Side-chain replacements in a nanobody designed against a TusA-related sulfurtransferase

The target, a TusA-related sulfurtransferase from Pseudomonadales: MSEPIIVDARRLLCPLPVIRLQQAVKKAPKGSLIRVLATDPGVQNDIPAWCRVHQLQVVRLEQIDREWVVEVQA

The starting nanobody (VHH): EVQLVESGGGLVQPGGSLRLSCAASGRTSSTAAYGWFRQAPGKGRELVASIFVIGGLTYYPDSVEGRFTISRDNAKRMVYLQMNSLRAEDTAVYYCAAVGEEAVSESDFYWGQGTQVTVSS

Predicted complex (target, then binder):
Amino acid sequence: MSEPIIVDARRLLCPLPVIRLQQAVKKAPKGSLIRVLATDPGVQNDIPAWCRVHQLQVVRLEQIDREWVVEVQA
Amino acid sequence: EVQLVESGGGLVQPGGSLRLSCAASGRTSSTAAYGWFRQAPGKGRELVASIFVIGGLTYYPDSVEGRFTISRDNAKRMVYLQMNSLRAEDTAVYYCAAVGEEAVSESDFYWGQGTQVTVSS
């Protein structure tokens, strides 16, 4: 299994975490797991909503120590 | 590249409403999102609303949620911010921003000149 592609979006405010995810999805091989690290709590809603529009699956969404981890299947 | 011109600012009483407009021109085809930011004197610039070009997803911070609404008119290349139930703490210069698909930080955004909003009794 390939390791996840890490997108570090900590300390970035919306819409940047979603934009950085979009950039990663565009470049990622199909089927890649992308892990977004964020601190803006808006990502808990924005990333799933963006993924729904773009027909991508969110496979992990959790908060650890004030940081958000969101994983998306490209 | 992308040019943005804000309008609609002014003086309003607390509880009042204003609608800001942002006219976008230039090469907008690679714009992924638009945003409204504000900056009060001596403070940093903060996001108050954003909207994605594809899908129309919007975002608001808690400080303005329920009071501000961002919208777009694609045919007119306009972005709007409807501000209701205004408070003194909303006093700031409001900036329109265009966020390109390749943006990695706020320094990569295209910014307008700003429009002053003053909420005073």

The site comprised a target loop running from Leu12 to Pro15, the helix after it, bearing Leu16, Val18, Ile19, Arg20, Gln22 and Gln23, and a helical stretch from Gly42 to His54. The starting binder met the loop and first helix with its framework and all three complementarity-determining regions (CDRs), while CDR2 also reached the other helical stretch. Numbering is sequential along each chain and follows no antibody scheme. All structures and binding outcomes here were predicted by computation, not measured.

Each mutant was built on the best design at that point, called the baseline, and compared with it. Replacements were always in the binder.

The first mutant carried p.Phe109His in CDR3, where phenylalanine had rested against target Leu16. Predicted binding improved, and the replacement was kept. Histidine still lay against that leucine. Binder Glu106 now packed there too and hydrogen-bonded to the backbone of target Leu13, while binder Phe37 gained contact with target Leu13 and binder Ala33 eased off target Pro15. The smaller, more polar ring may have let its neighbours settle against the target loop.

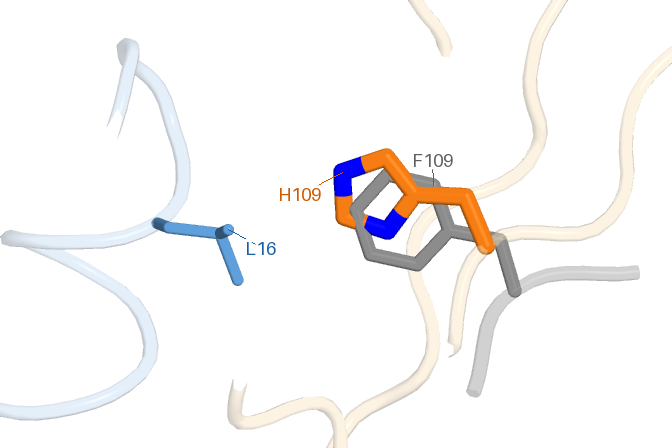
The p.Phe109His replacement beside target Leu16, with the old side chain in gray, the new one in orange and the target in blue. The close-ups each come from a single predicted structure, whose polar contacts are dashed; the discussion ignores those that don't recur across predictions.

In CDR2, p.Tyr59Asn replaced a tyrosine that had packed against target Cys14 and Gly42. The modelled interaction got stronger, and this mutant became the baseline. Asparagine lay against target Asp46 instead, suggesting that a short amide suited the surroundings of that carboxylate better than a bulky ring.

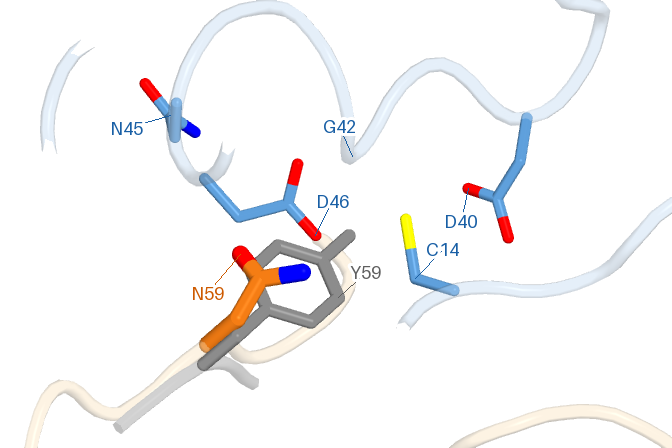
The p.Tyr59Asn replacement with target Cys14, Gly42, Asn45 and Asp46.

The replacement p.Phe52Met changed the CDR2 residue that had covered target Pro15, Val18 and Ile19. Predicted binding was greatly reduced, so Phe52 stayed. Methionine reached the valine and isoleucine but missed the proline. Among other rearrangements, binder Phe37 left target Leu13 and binder Leu57 left target Val53. A flexible chain probably could not brace this hydrophobic patch as a broad, rigid ring did.

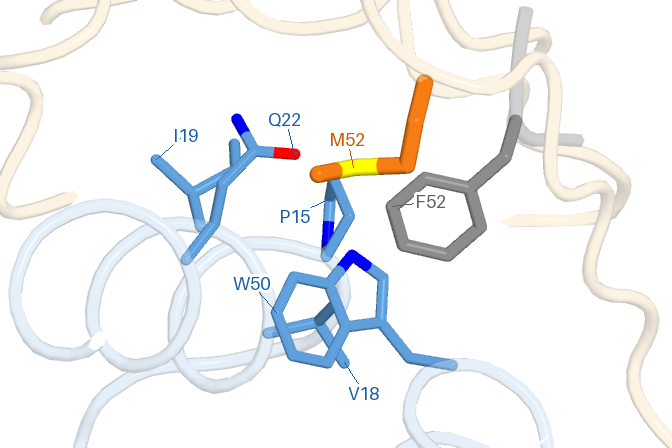
The p.Phe52Met replacement among target Pro15, Val18, Ile19, Gln22 and Trp50.

The CDR3 mutant p.Ala103Glu/p.His109Tyr altered an alanine whose backbone had hydrogen-bonded to target Gln23 and the histidine on target Leu16. The modelled interaction became much weaker, and neither replacement was kept. The binder could not be placed reliably, leaving no new contacts to interpret. Both side chains had grown, so crowding was plausible, but their effects could not be separated.

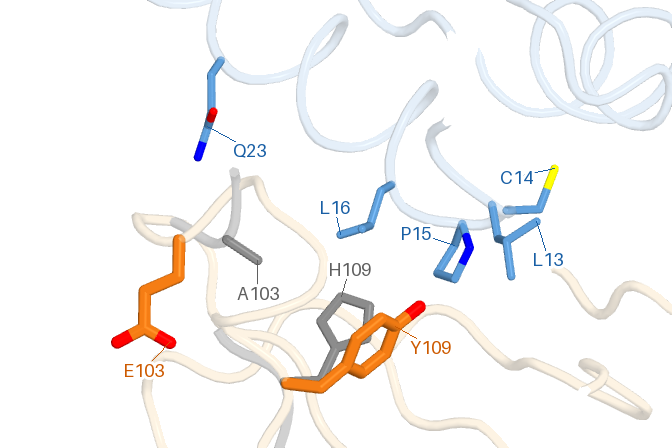
The p.Ala103Glu/p.His109Tyr pair with target Leu13 through Leu16 and Gln23.

In p.Phe52Leu/p.Ser105Trp, the ring over target Pro15, Val18 and Ile19 was exchanged along with a CDR3 serine that had only grazed target Leu12 and Leu16. Predicted binding fell sharply, and the baseline stood. No dependable arrangement of the complex emerged. Leucine may have covered the patch poorly, tryptophan may have been too large, or both.

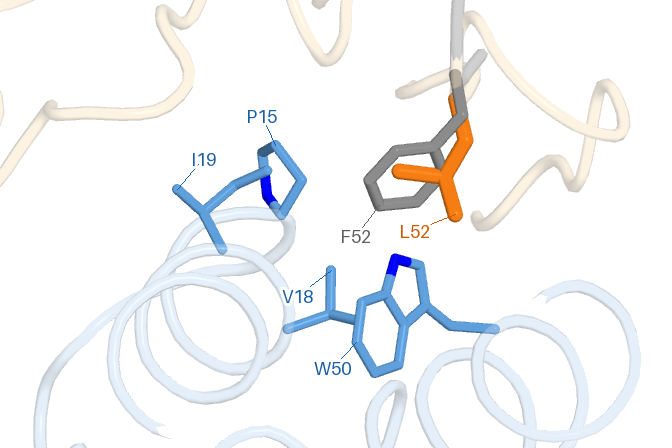
The p.Phe52Leu replacement with target Pro15, Val18, Ile19 and Trp50.

The mutant p.Ala32Leu/p.Phe52Ser changed a CDR1 alanine at the fringe of target Ile19, together with the same phenylalanine on target Pro15, Val18 and Ile19. Its modelled interaction was far weaker, and it was dropped. The binding geometry was uncertain. A small polar serine would be expected to leave the hydrophobic patch uncovered, although the added leucine could also have contributed.

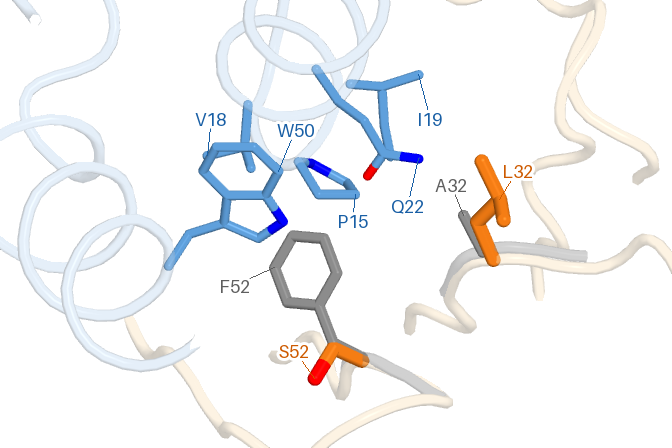
The p.Ala32Leu/p.Phe52Ser mutant laid onto the earlier design's pose, with target Pro15, Val18, Ile19, Gln22 and Trp50.

With p.Ala103Leu/p.Glu106Asn, two hydrogen-bonding positions changed. The alanine's backbone had bonded to target Gln23, and the glutamate had bonded to the backbone of target Leu13 while lying against target Leu13 and Leu16. Predicted binding was much reduced, and both were discarded. There was no trustworthy pose to inspect. Asparagine may have been too short to reach the loop, but this mutant did not isolate that effect.

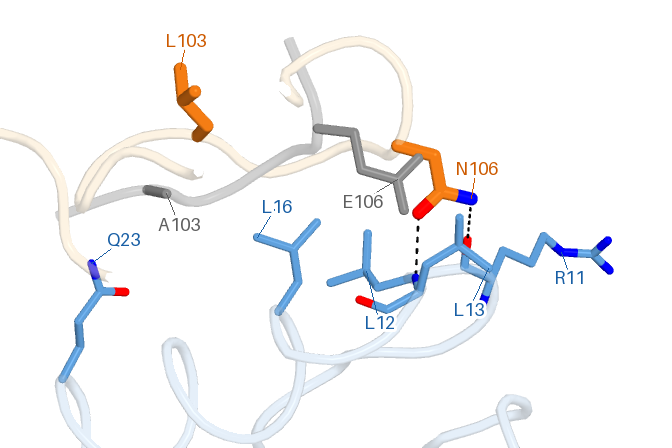
The p.Ala103Leu/p.Glu106Asn pair with target Leu12, Leu13, Leu16 and Gln23.

The CDR2 replacement p.Leu57Arg took out a leucine seated on target Ala49, Trp50 and Val53. The modelled interaction weakened greatly, so the baseline was retained. The mutant found no well-defined position on the target. Those target side chains form a largely nonpolar surface, where burying a charged group would probably be costly.

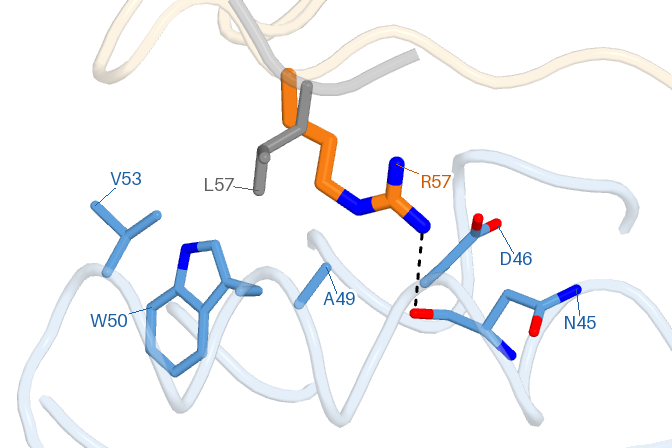
The p.Leu57Arg replacement near target Asn45, Asp46, Ala49, Trp50 and Val53.

Early in CDR3, p.Val99Asp replaced a valine that had touched target Pro15 and Ile19. A large reduction in predicted binding followed, and valine stayed. The complex was too uncertain for its contacts to be read. Aspartate would likely have had to shed water against these hydrophobic residues with nothing to compensate its charge.

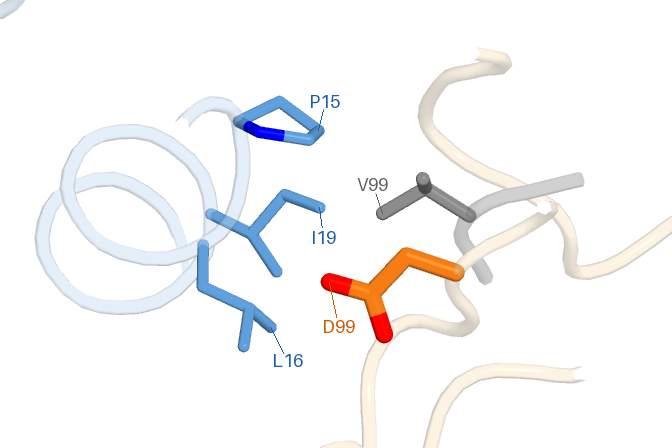
The p.Val99Asp replacement with target Pro15, Leu16 and Ile19.

One residue along, p.Gly100Met added a side chain where glycine had made only glancing contact with target Ile19. Predicted binding was essentially unchanged, and the baseline kept glycine. Methionine likewise only skimmed the isoleucine, so its extra atoms apparently lay outside the interface.

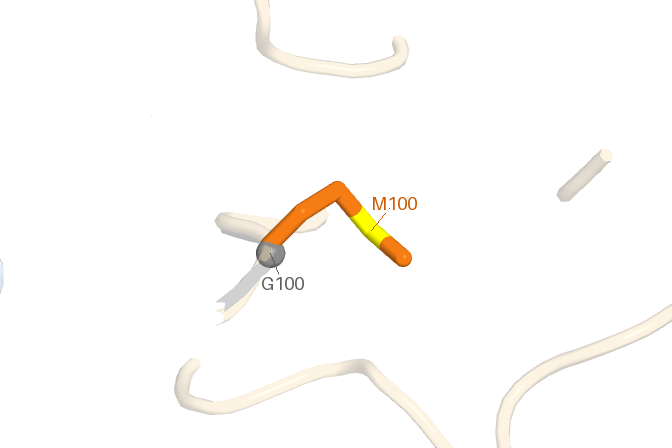
The p.Gly100Met replacement, with no target residue near enough to be drawn.

The mutant p.Leu57Phe/p.Val104Leu enlarged the CDR2 leucine on target Ala49, Trp50 and Val53 and a CDR3 valine on target Arg20. The modelled interaction got much stronger, and both replacements entered the baseline. Phenylalanine kept the earlier contacts and extended to target Asp46. Binder Leu104 packed against target Arg20 and added a backbone hydrogen bond to it, and binder Asn59 gained a hydrogen bond to the backbone of target Gly42. Fuller packing may have seated both loops better, though neither replacement could be credited alone.

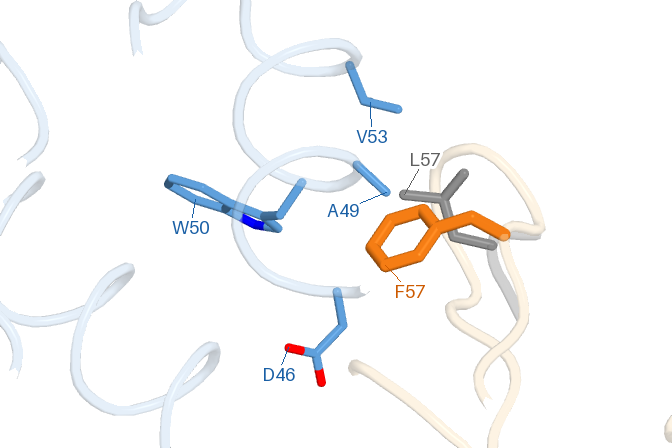
The p.Leu57Phe replacement with target Asp46, Ala49, Trp50 and Val53.

The replacement p.Glu106Ala shortened the glutamate that had hydrogen-bonded to the backbone of target Leu13 and packed against target Leu13 and Leu16. Predicted binding dropped steeply, and glutamate was retained. Alanine merely brushed target Leu12 and Leu16. The glutamate seemed to do two jobs, accepting a hydrogen bond at its tip and offering its carbon chain to the leucines.

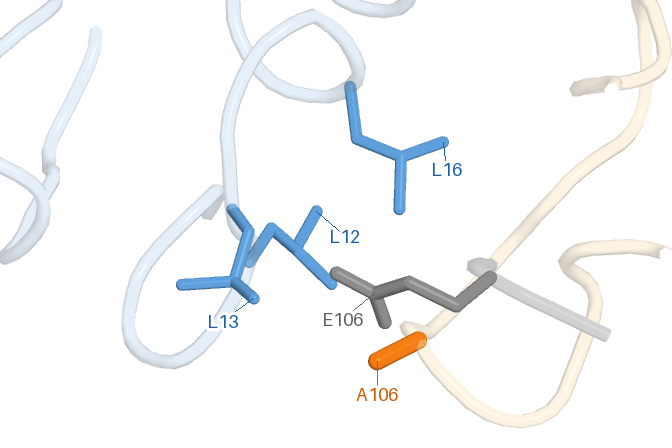
The p.Glu106Ala replacement beside target Leu12, Leu13 and Leu16.

In p.Asn59Gln, a methylene was added to an asparagine that by now hydrogen-bonded to target Asn45, Asp46 and the Gly42 backbone, besides packing against the aspartate. The result was a far weaker modelled interaction, and Asn59 stayed. Glutamine touched target Pro15 and Asp46 but kept only the hydrogen bond to the aspartate. The binder shifted, gaining some contacts while its Phe37, Phe52 and Phe57 came off target Leu13, Pro15 and Val53, respectively. The polar network apparently depended on the amide's exact reach.

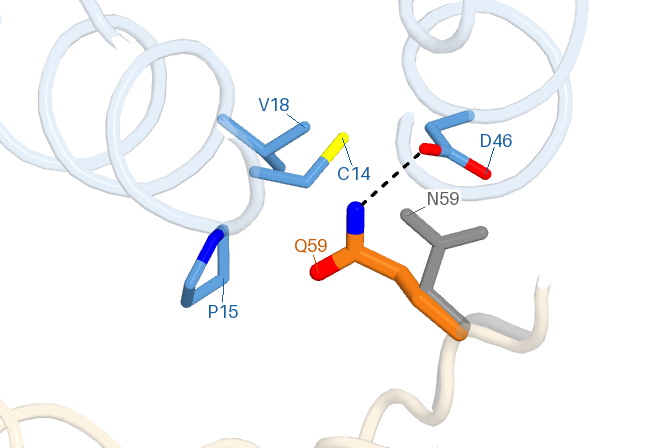
The p.Asn59Gln replacement, with the old binder laid onto the new pose, near target Cys14, Pro15, Val18 and Asp46.

The pair p.Gly55Tyr/p.Leu104Asp changed a CDR2 glycine lightly touching target Val53 and the leucine that had packed against target Arg20 and made a backbone hydrogen bond to it. Predicted binding was greatly reduced, and neither was carried forward. No reliable pose was obtained, so nothing supported the salt bridge that aspartate beside arginine might suggest. Lost nonpolar packing or the bulk of tyrosine could each have been responsible.

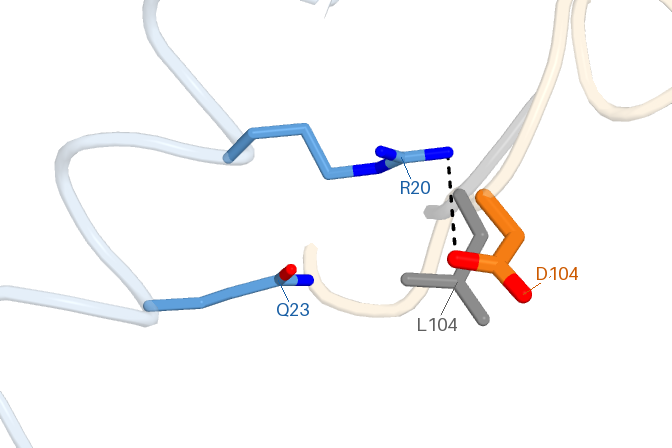
The p.Leu104Asp replacement with target Arg20 and Gln23.

In p.Leu104Arg/p.Ser105Gly, the leucine on target Arg20 was replaced together with the serine at the edge of target Leu16. The modelled interaction became much weaker, leaving the baseline in place. The backbone hydrogen bond survived, but the new arginine brought its positive charge close to target Arg20, while glycine scarcely met target Leu12 and Leu16. Repulsion was a likely cause, and added loop flexibility from glycine was also possible.

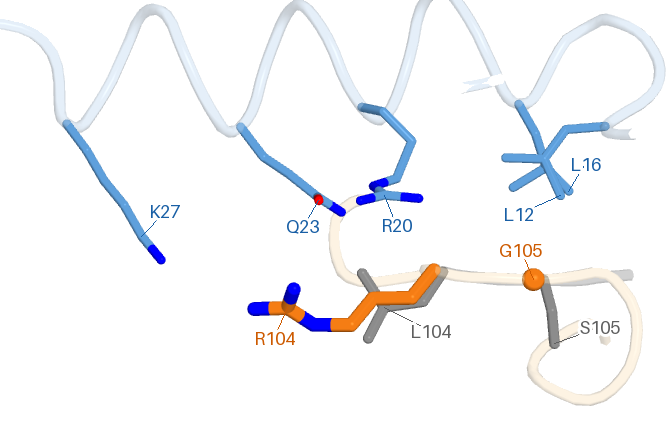
The p.Leu104Arg/p.Ser105Gly pair with target Leu12, Leu16, Arg20, Gln23 and Lys27.

The replacement p.His109Ile put a branched aliphatic side chain where histidine had rested on target Leu16. Predicted binding was reduced, and histidine remained. Isoleucine still met that leucine, but binder Glu106 lost both its packing there and its hydrogen bond to target Leu13, and binder Leu104 no longer packed against target Arg20. As in the comparison with phenylalanine, histidine's advantage seemed to lie in supporting nearby CDR3 contacts.

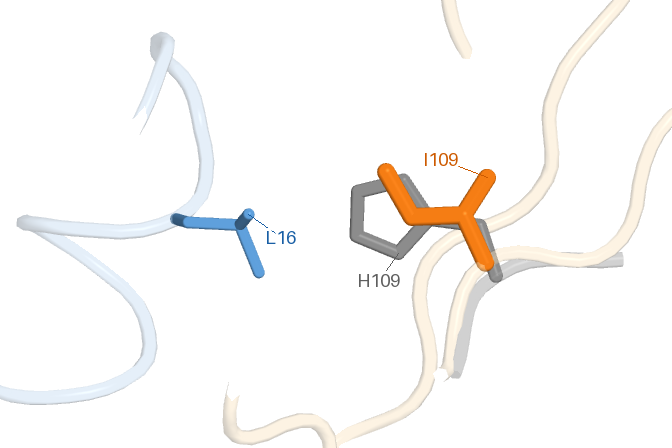
The p.His109Ile replacement beside target Leu16.

With p.Asn59Leu, a nonpolar residue of similar size replaced the amide bonded to target Gly42, Asn45 and Asp46. The modelled interaction weakened sharply, and the mutant was set aside. Leucine touched target Asp46 without any hydrogen bond. The binder moved and made new contacts, but its Phe37 left target Leu13, its Val99 left target Pro15 and its Ala103 lost the bond to target Gln23. Similar size was apparently insufficient without the polar group.

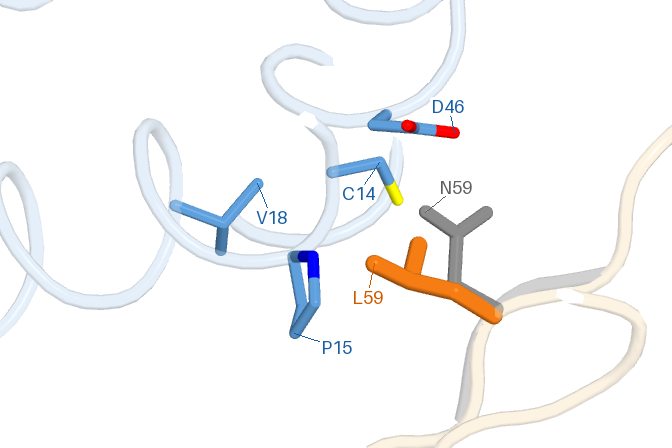
The p.Asn59Leu replacement, with the old binder laid onto the new pose, near target Cys14, Pro15, Val18 and Asp46.

The mutant p.Leu104Phe placed a ring where leucine had lain along target Arg20. Predicted binding was much reduced, so leucine was kept. Phenylalanine preserved both the packing and the backbone hydrogen bond, and its own contacts therefore did not explain the result. Elsewhere, binder Phe37 lost target Leu13, and binder Asn59 and Glu106 lost their bonds to the target backbone, suggesting that the larger ring disturbed the fit at a distance.

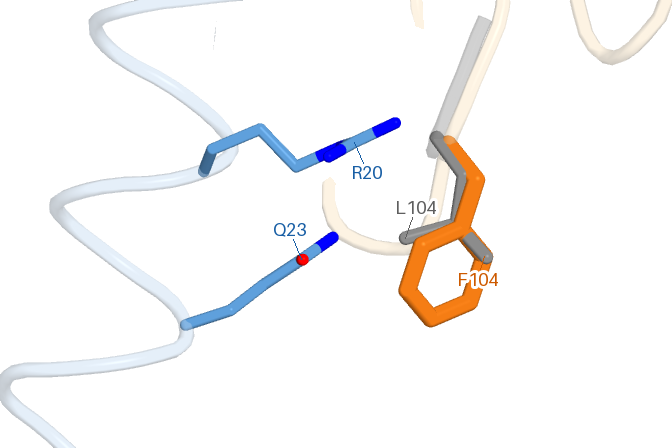
The p.Leu104Phe replacement with target Arg20 and Gln23.

The pair p.Ala33Gly/p.Leu104Ser trimmed a CDR1 alanine in marginal contact with target Pro15 and the leucine on target Arg20. The modelled interaction was far weaker, and the baseline stood. The binder's placement could not be determined with confidence. Serine may have offered too little packing surface, or glycine may have loosened CDR1.

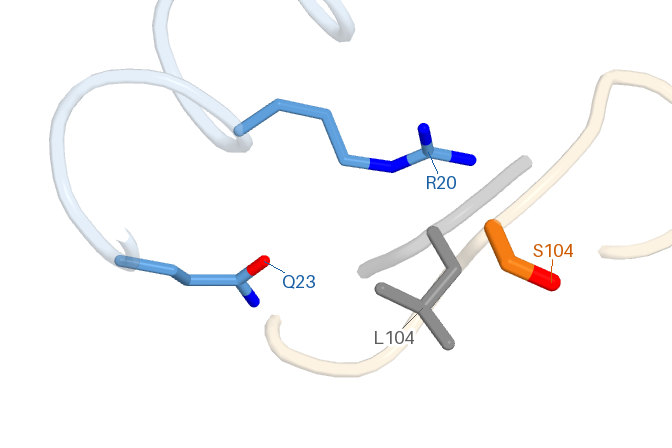
The p.Leu104Ser replacement with target Arg20 and Gln23.

The best design overall was p.Leu57Phe/p.Tyr59Asn/p.Val104Leu/p.Phe109His. Its predicted binding was greatly improved over the start, and its interface was modelled with confidence.

Its sequence: EVQLVESGGGLVQPGGSLRLSCAASGRTSSTAAYGWFRQAPGKGRELVASIFVIGGFTNYPDSVEGRFTISRDNAKRMVYLQMNSLRAEDTAVYYCAAVGEEALSESDHYWGQGTQVTVSS

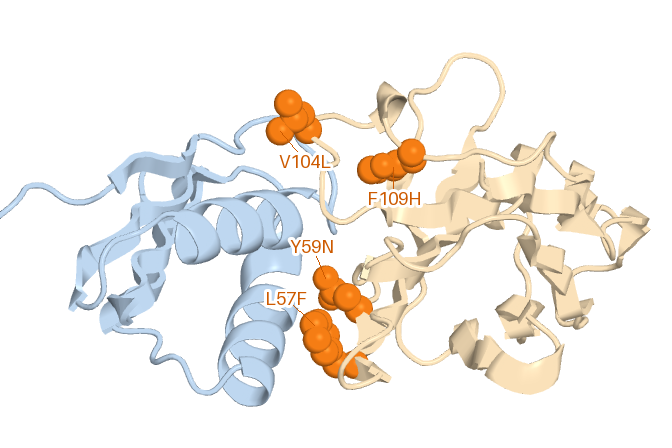
The whole final complex, with the target in pale blue, the binder in pale orange and the side chains that differ from the start as orange spheres.

The predictions favored a binder that covered the target's nonpolar surfaces with closely fitting side chains. These were aromatic Phe52 over target Pro15, Val18 and Ile19, hydrophobic Val99 on the same patch, and Phe57 across target Ala49, Trp50 and Val53, with framework Phe37 and Leu47 meeting target Leu13 and Cys14. Against target Arg20 they favored a medium-sized aliphatic residue, Leu104, although its gain was seen only together with Phe57.

The favored polar contacts appeared to need precise geometry: the short amide of binder Asn59 among target Gly42, Asn45 and Asp46, and the long carboxylate of binder Glu106 reaching the target Leu13 backbone, with binder His109 nearby on target Leu16. The backbones of binder Glu101 and Ala103 added hydrogen bonds to target Gln23.

The predictions disfavored charge at binder positions 57 and 99, loss of the ring at 52, a longer or nonpolar residue at 59 and a shorter one at 106. At 104 they disfavored a ring and, on the less direct evidence of double mutants, charged or small polar residues. Extra bulk at 100, which hardly met the target, brought no predicted gain.